Side-chain swaps in a minibinder against a DUF305 protein

The target is a DUF305 domain-containing protein from Paracoccaceae, or possibly one domain of it.

Target sequence: MKLIPLILAASLFAGMAAGQDMAAMVDPAMKPLMEPMDAMMKAMPMASTGKPDADFLLMMIPHHQSAIDMARVELANGKDDATRAMAQKVIDAQTAEIAQMHEMLKAMGVE

Starting binder sequence: SNSSDDDDAKKFLLMMGFFQAIGVVMEILAQIQALGDGDPEEKAELRELEKELYELMAELRDEAD

Structure prediction before any mutation:
């Protein structure tokens, strides 16, 4: 069972990352990033379509949308010009990628 | 006040776990694709792991609500 250690490692890693992020979430200014994460969690597929390529795309779309939403939080609140410029690039590129992924799902007969 | 902060911290913890599980599912899907037509036993193990991760994701989402 080569994959059981992977599941355990992922669970432990998630616990470690959350511990550090709890300190960051004490600051009310960081709460706007929780809304994109919550929206992504609610939009994720919870079951396989039976087509691995489609499963990948269906997970990537809400993942990309969350990155776009976080980038919009940076544009609204961020102070560093270089970081704000990167956020705009994320929005532009990943918006186009989401559109492409929807077209790919249509071609697969999933949408 | 502390109860509201504890609820936010718990939700953030659950969302971070959910995010990590997504990354593992995406890696599993990439591995299934890399195997192509080969190794049906390994692909079956990967599909079972994918199912377990979807179940974990559903549990994390339910707990975060």
């Amino acid at each position: 069972m080569k994959l059981i250690p992977l599941i355990l490692a992922a669970s432990l890693f998630a616990g470690m990352a959350a511990g550090q992020d709890m300190a960051a979430m004490v600051d009310p200014a960081m709460k706007p990033l929780m809304e994109p994460m919550d929206a992504m969690m609610k939009a994720m597929p919870m079951a396989s379509t039976g087509k691995p390529d489609a499963d990948f795309l269906l997970m990537m779309i809400p993942h990309h949308q969350s990155a776009i939403d976080m980038a919009r939080v940076e544009l609204a609140n961020g102070k560093d010009d270089a970081t704000r410029a990167m956020a705009q690039k994320v929005i532009d590129a990943q918006t186009a990628e989401i559109a492409q992924m929807h077209e790919m799902l249509k071609a697969m007969g999933v949408e | 006040s502390n109860s509201s902060d504890d609820d936010d911290a718990k939700k953030f913890l659950l969302m971070m776990g959910f995010f990590q599980a997504i990354g593992v599912v995406m890696e599993i899907l990439a591995q299934i694709q890399a195997l192509g037509d080969g190794d049906p036993e390994e692909k079956a193990e990967l599909r079972e792991l994918e199912k377990e991760l979807y179940e974990l994701m559903a549990e994390l989402r339910d707990e975060a609500d």

All structures and binding effects here are computed predictions that only experiments could confirm.

Trial 1 makes the swaps Q20R and R61K, and predicted binding is about the same. Position 20, in the binder's first helix, has no steady target contact as either residue. In the second helix, R61 lies against target M41 and M46, while lysine, also long and positive, keeps M41 and exchanges M46 for K42. The starting design remains the parent sequence, the best so far and the basis for the next trial.

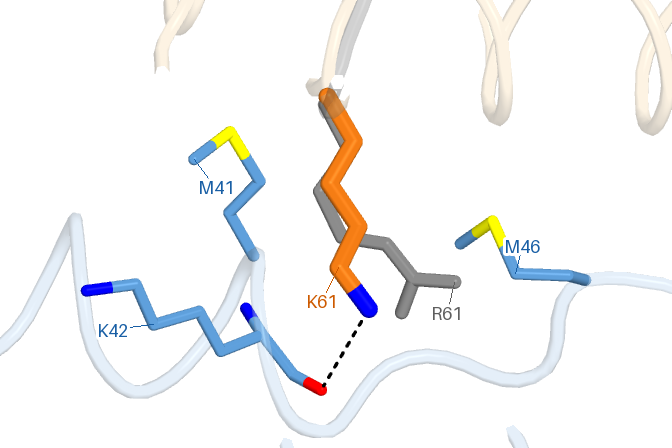
R61K near target M41, K42 and M46, with the old binder overlaid on the new pose, the old side chain gray, the new one orange and target residues blue. Each close-up shows one of several predicted models, with close polar atoms joined by dashes; some don't hold up in repeat predictions, and the text doesn't count them.

Trial 2 combines F19R, M26L and L46Y, with no clear change in predicted binding. In the first helix, arginine gives up the contact F19 makes with target M40. Leucine at 26 stays in a hydrophobic patch, keeping target M60 and trading M59 for F56. Binder position 46 has no steady partner before or after. None of the swaps is kept.

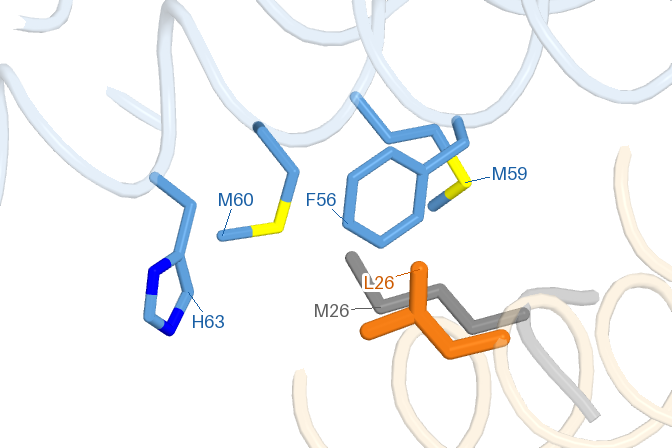
M26L with target F56, M59, M60 and H63.

Trial 3 introduces A9I, F12H and F18H into the first helix, and the variant is predicted to bind worse. Position 9 still meets target M22. Position 12 keeps target M34 but exchanges M37 for V26, and position 18 keeps target M41 and M44 but loses M46, as does binder M57. Histidine is smaller and more polar than phenylalanine, so it probably suits these methionines less well, although no single swap can be blamed. The parent sequence stands.

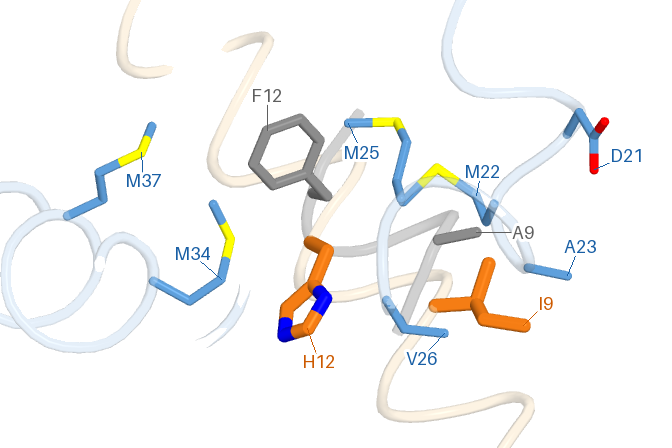
F12H and A9I among target M22, V26, M34 and M37.

In trial 4, L13E leaves predicted binding essentially unchanged. This first-helix leucine only grazes target G15, and glutamate finds no steady partner, while binder A9 loses target M22. So marginal a position seems able to take a charge, but the swap is not retained.

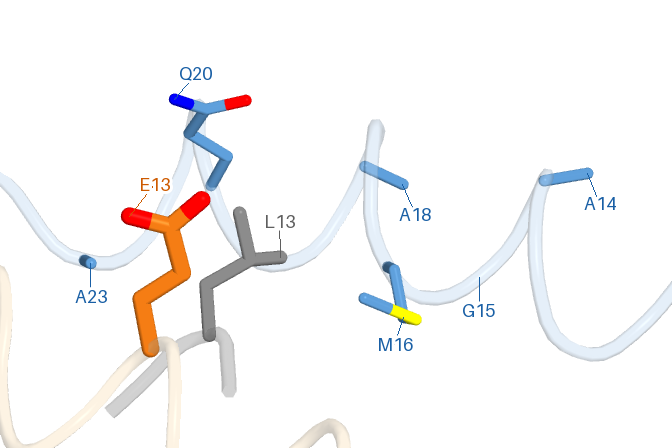
L13E near target A14, G15 and M16.

Trial 5 pairs F19D with A58K and yields a better predicted binder. Where F19 rests against target M40, aspartate instead forms a hydrogen bond with target H63. Binder F18 now reaches M40, and binder I22 reaches H63. In the second helix, A58 only brushes target M46, whereas the longer lysine lies against it, presumably through its hydrocarbon stem. Binder A64 loses target M41, but an unfavorable approach between binder K11 and target K42 also disappears. Either swap could account for the gain, and both enter the parent sequence.

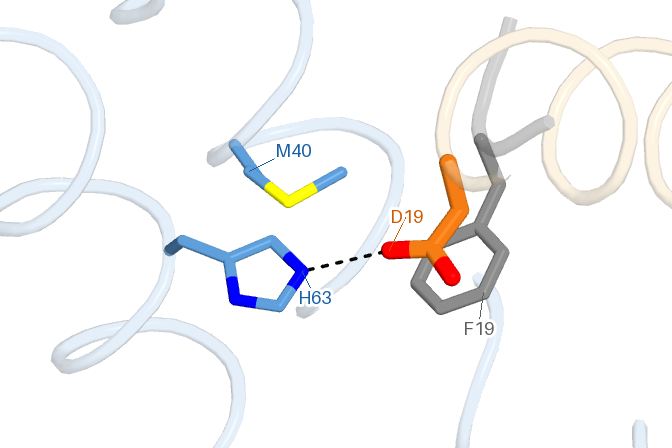
F19D with target M40 and H63.

Trial 6 brings in G17K, Y54F and D65S, and this design is predicted to bind better. In the first helix, G17 has no steady contact, but lysine extends to target M16 and forms a hydrogen bond with the backbone of target G15. In the second helix, position 54 loses its hydroxyl while staying against target M46, A47, S48 and M59, a largely nonpolar site that may suit phenylalanine. At the binder's tail, serine gives up a faint contact with target K42. The contributions cannot be separated, and all three swaps are carried forward.

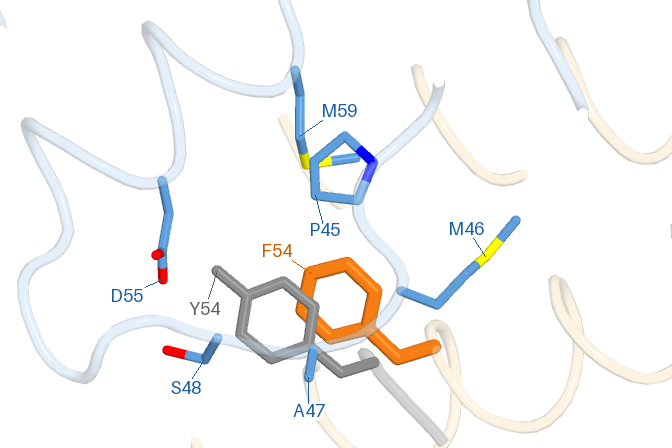
Y54F with target M46, A47, S48 and M59.

Trial 7 makes the single swap V24R, and the result is a far poorer predicted binder. V24, in the first helix, sits against L8 and A9 of the target's N-terminal helix. With arginine there, the complex has no reliable predicted arrangement, so new contacts cannot be read. A long, charged side chain probably does not fit this close, nonpolar spot. The parent sequence keeps valine.

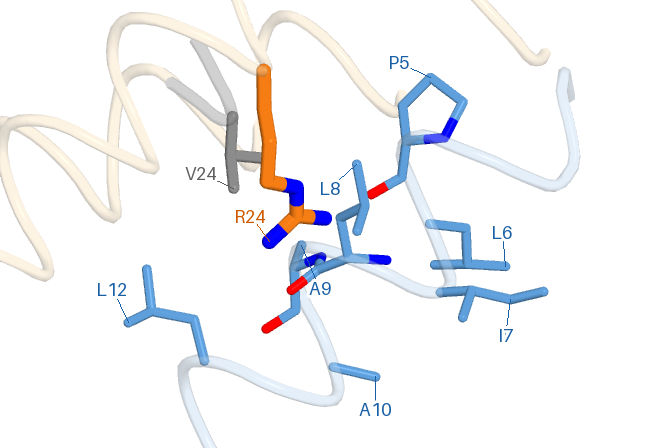
V24R near target L8 and A9, with the variant overlaid on the earlier design's pose.

With F18L in trial 8, predicted binding holds about level. F18 lies among target M40, M41, M44 and M46, and leucine reaches only M41 and M46. Binder D19 picks up M40, while binder M15 loses M41 and I22 loses H63. Set beside trial 3, this suggests that hydrophobic character may matter more here than a ring, though histidine was never tried alone. The parent sequence retains F18.

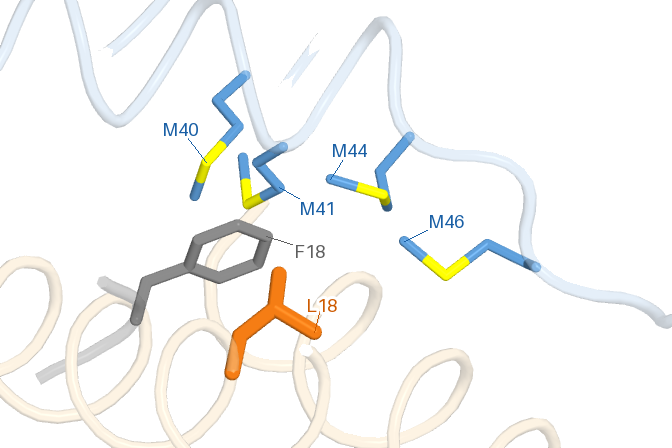
F18L among target M40, M41, M44 and M46.

Trial 9 combines V25Y and E45H, and the design is predicted to bind worse. In the first helix, tyrosine meets target M59 just as valine does, but binder F54 loses its own contact with M59, perhaps crowded out by the added ring. In the second helix, E45 makes a hydrogen bond to the backbone of target M1, whereas histidine merely rests against that residue. Either loss could matter, and both swaps are dropped.

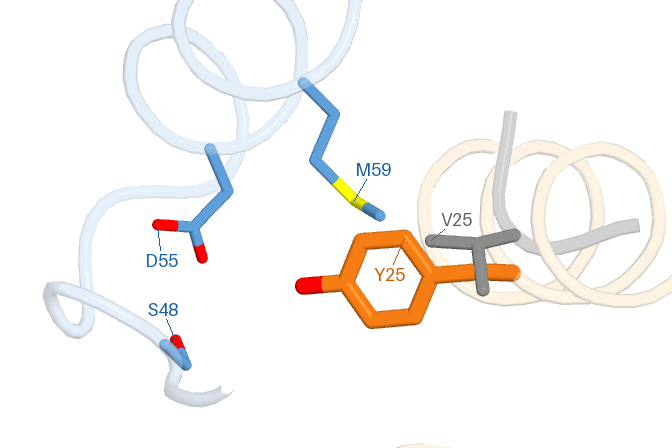
V25Y with target S48, D55 and M59.

Trial 10, Q20E, makes no real difference to predicted binding. In the current parent sequence Q20 lies against target L12, and glutamate does the same. The two side chains have nearly the same shape, and the added charge appears to be tolerated. Q20 stays.

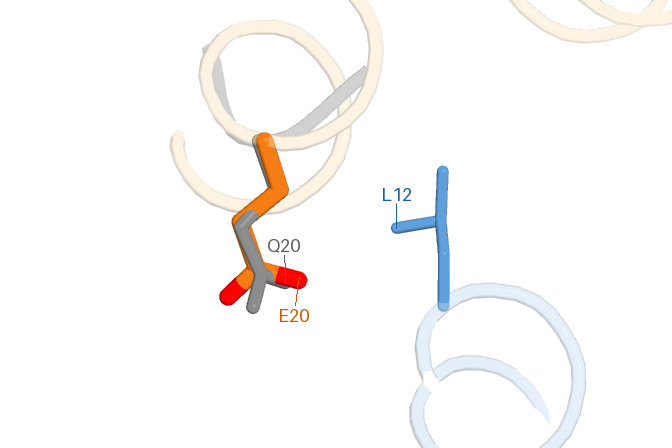
Q20E beside target L12.

Trial 11 shortens two first-helix side chains with F12L and V24A, and the variant is a comparable predicted binder. Leucine at 12 keeps target V26 and M30 and exchanges M37 for M34. Alanine at 24 keeps target L8 but loses A9, which binder L53 now contacts. Position 24 thus seems to accept a smaller nonpolar residue far more readily than arginine. Neither swap is adopted.

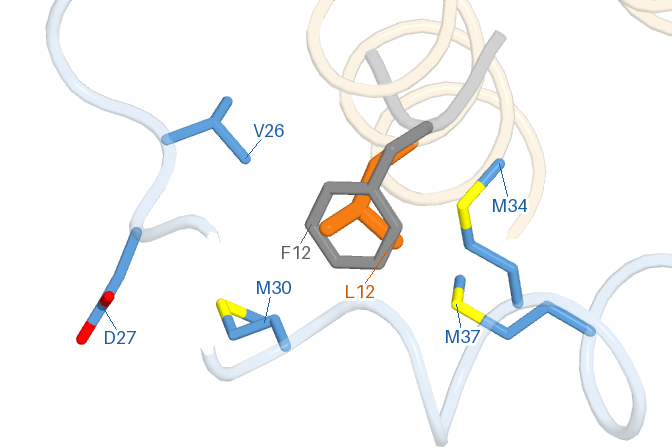
F12L with target V26, M30, M34 and M37.

In trial 12, E50M gives a design that is predicted to bind better. E50, in the second helix, places its negative charge close to target D55. Methionine removes that pairing and makes only a glancing contact with target S48, while binder I28 gains a contact with target P5. Since the new side chain touches so little, relief of charge repulsion is the likeliest explanation. M50 joins the parent sequence.

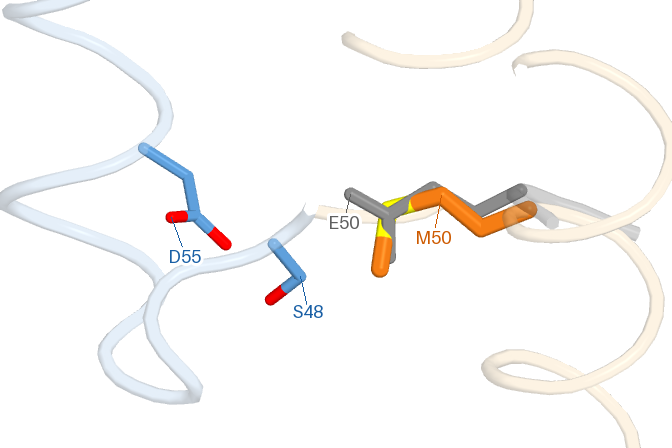
E50M with target S48 and D55.

Trial 13 makes the swap K17N, and predicted binding is much as before. K17 lies against target L12 and M16 and bonds to the backbone of G15, whereas the shorter asparagine keeps only M16. That hydrogen bond therefore looks dispensable, a reason not to credit it with the gain in trial 6. The parent sequence keeps lysine.

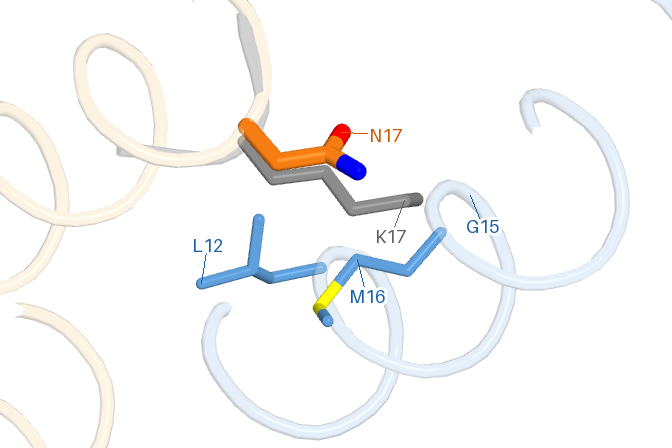
K17N with target L12, G15 and M16.

L56I, in trial 14, is neutral for predicted binding. This second-helix leucine touches target L12 and F13, and isoleucine touches only F13. The residues are equal in size and both hydrophobic, which may be why the different branching matters little. L56 remains.

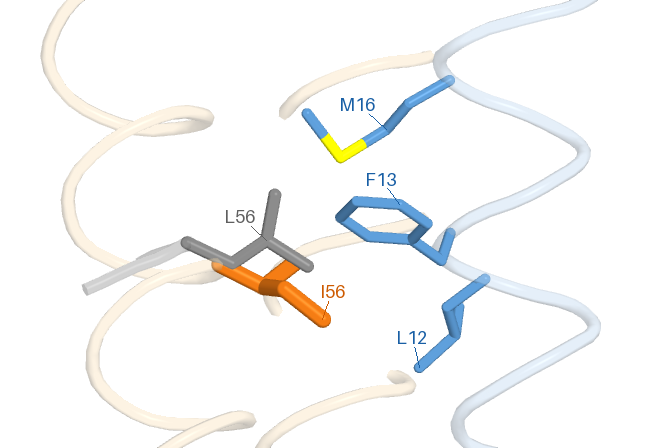
L56I with target L12, F13 and M16.

Trial 15 tests M16I, and the variant is predicted to bind about as well as the parent sequence. Both residues make only slight contact from the first helix to target M37, so little seems to be at stake. Binder A9 loses target A23 without evident cost, and the swap is set aside.

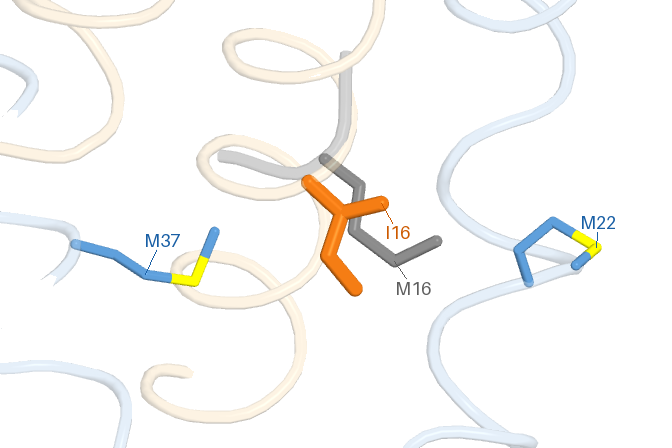
M16I near target M22 and M37.

Trial 16 pairs E42M with F54Y, and the design is predicted to bind far worse. E42, in the second helix, lies against target M1 and K2 and forms a hydrogen bond with the K2 backbone. Methionine lacks the carboxylate and holds no steady contact. Tyrosine at 54 keeps the same partners as phenylalanine, but the binder shifts on the target: its A9 loses target A23 and V26, and its K17 loses the bond to target G15. Losing an anchor at the target's N-terminus is a plausible cause, but the restored hydroxyl may also contribute, since trial 6 improved as it was removed. Neither swap is kept.

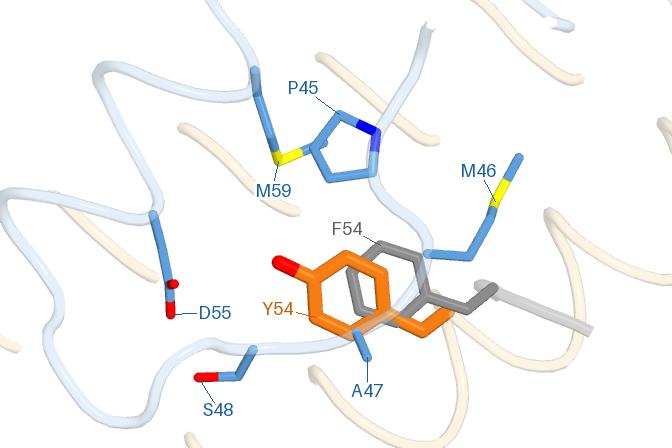
F54Y with target M46, A47, S48 and M59.

In trial 17, L13Q brings no appreciable change in predicted binding. L13 now rests against target M22, and glutamine meets target D21 instead, while binder D8 loses its close packing against target K31. As in trial 4, this position appears to tolerate a polar residue. The parent sequence is unchanged.

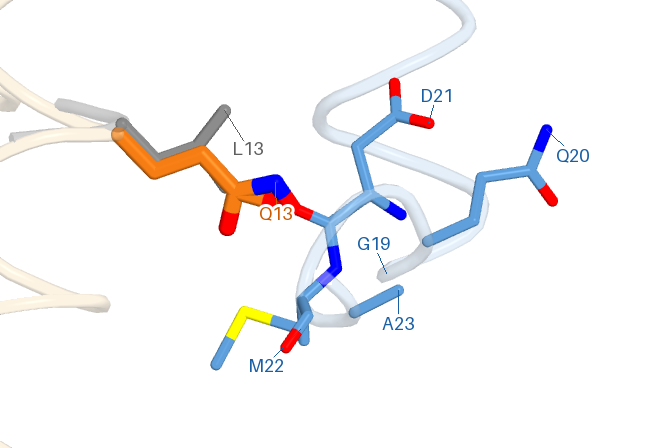
L13Q near target D21, M22 and A23.

The best design overall is the one from trial 12, carrying G17K, F19D, E50M, Y54F, A58K and D65S. It is predicted to bind far better than the starting design, and its interface is modelled with confidence.

Final binder sequence: SNSSDDDDAKKFLLMMKFDQAIGVVMEILAQIQALGDGDPEEKAELRELMKELFELMKELRDEAS

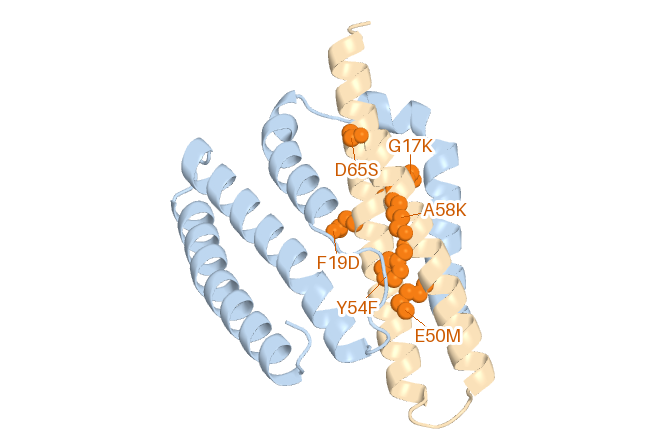
The whole final complex, with the target pale blue, the binder pale orange and the side chains that differ from the start as orange spheres.

The predictions favor a binder that covers this target's methionine-rich surface with hydrophobic side chains. Binder F12, M15, F18, I22, M26, L29 and F54 cover a stretch running from target V26 to M60, and leucine appears acceptable at 12, 18 and 26. Against the target's N-terminal helix, position 24 is best kept small and nonpolar, with hydrophobic residues at 28, 46, 49 and 56 alongside. Position 50 does better with uncharged methionine than with glutamate near target D55, and D19 facing target H63 is favored together with K58 against target M46. The modelled interface also includes a salt bridge from binder D8 to target K31 and hydrogen bonds from binder Q33 to target D53 and from binder E42 to the target K2 backbone. Positions 13, 16, 17 and 20 tolerate the alternatives tried.

The clearest single swap to avoid is arginine at 24. The predictions also disfavor histidines at 12 and 18 with isoleucine at 9, tyrosine at 25 with histidine at 45, and especially methionine at 42 with tyrosine at 54, though those warnings apply to the combinations rather than to any one member.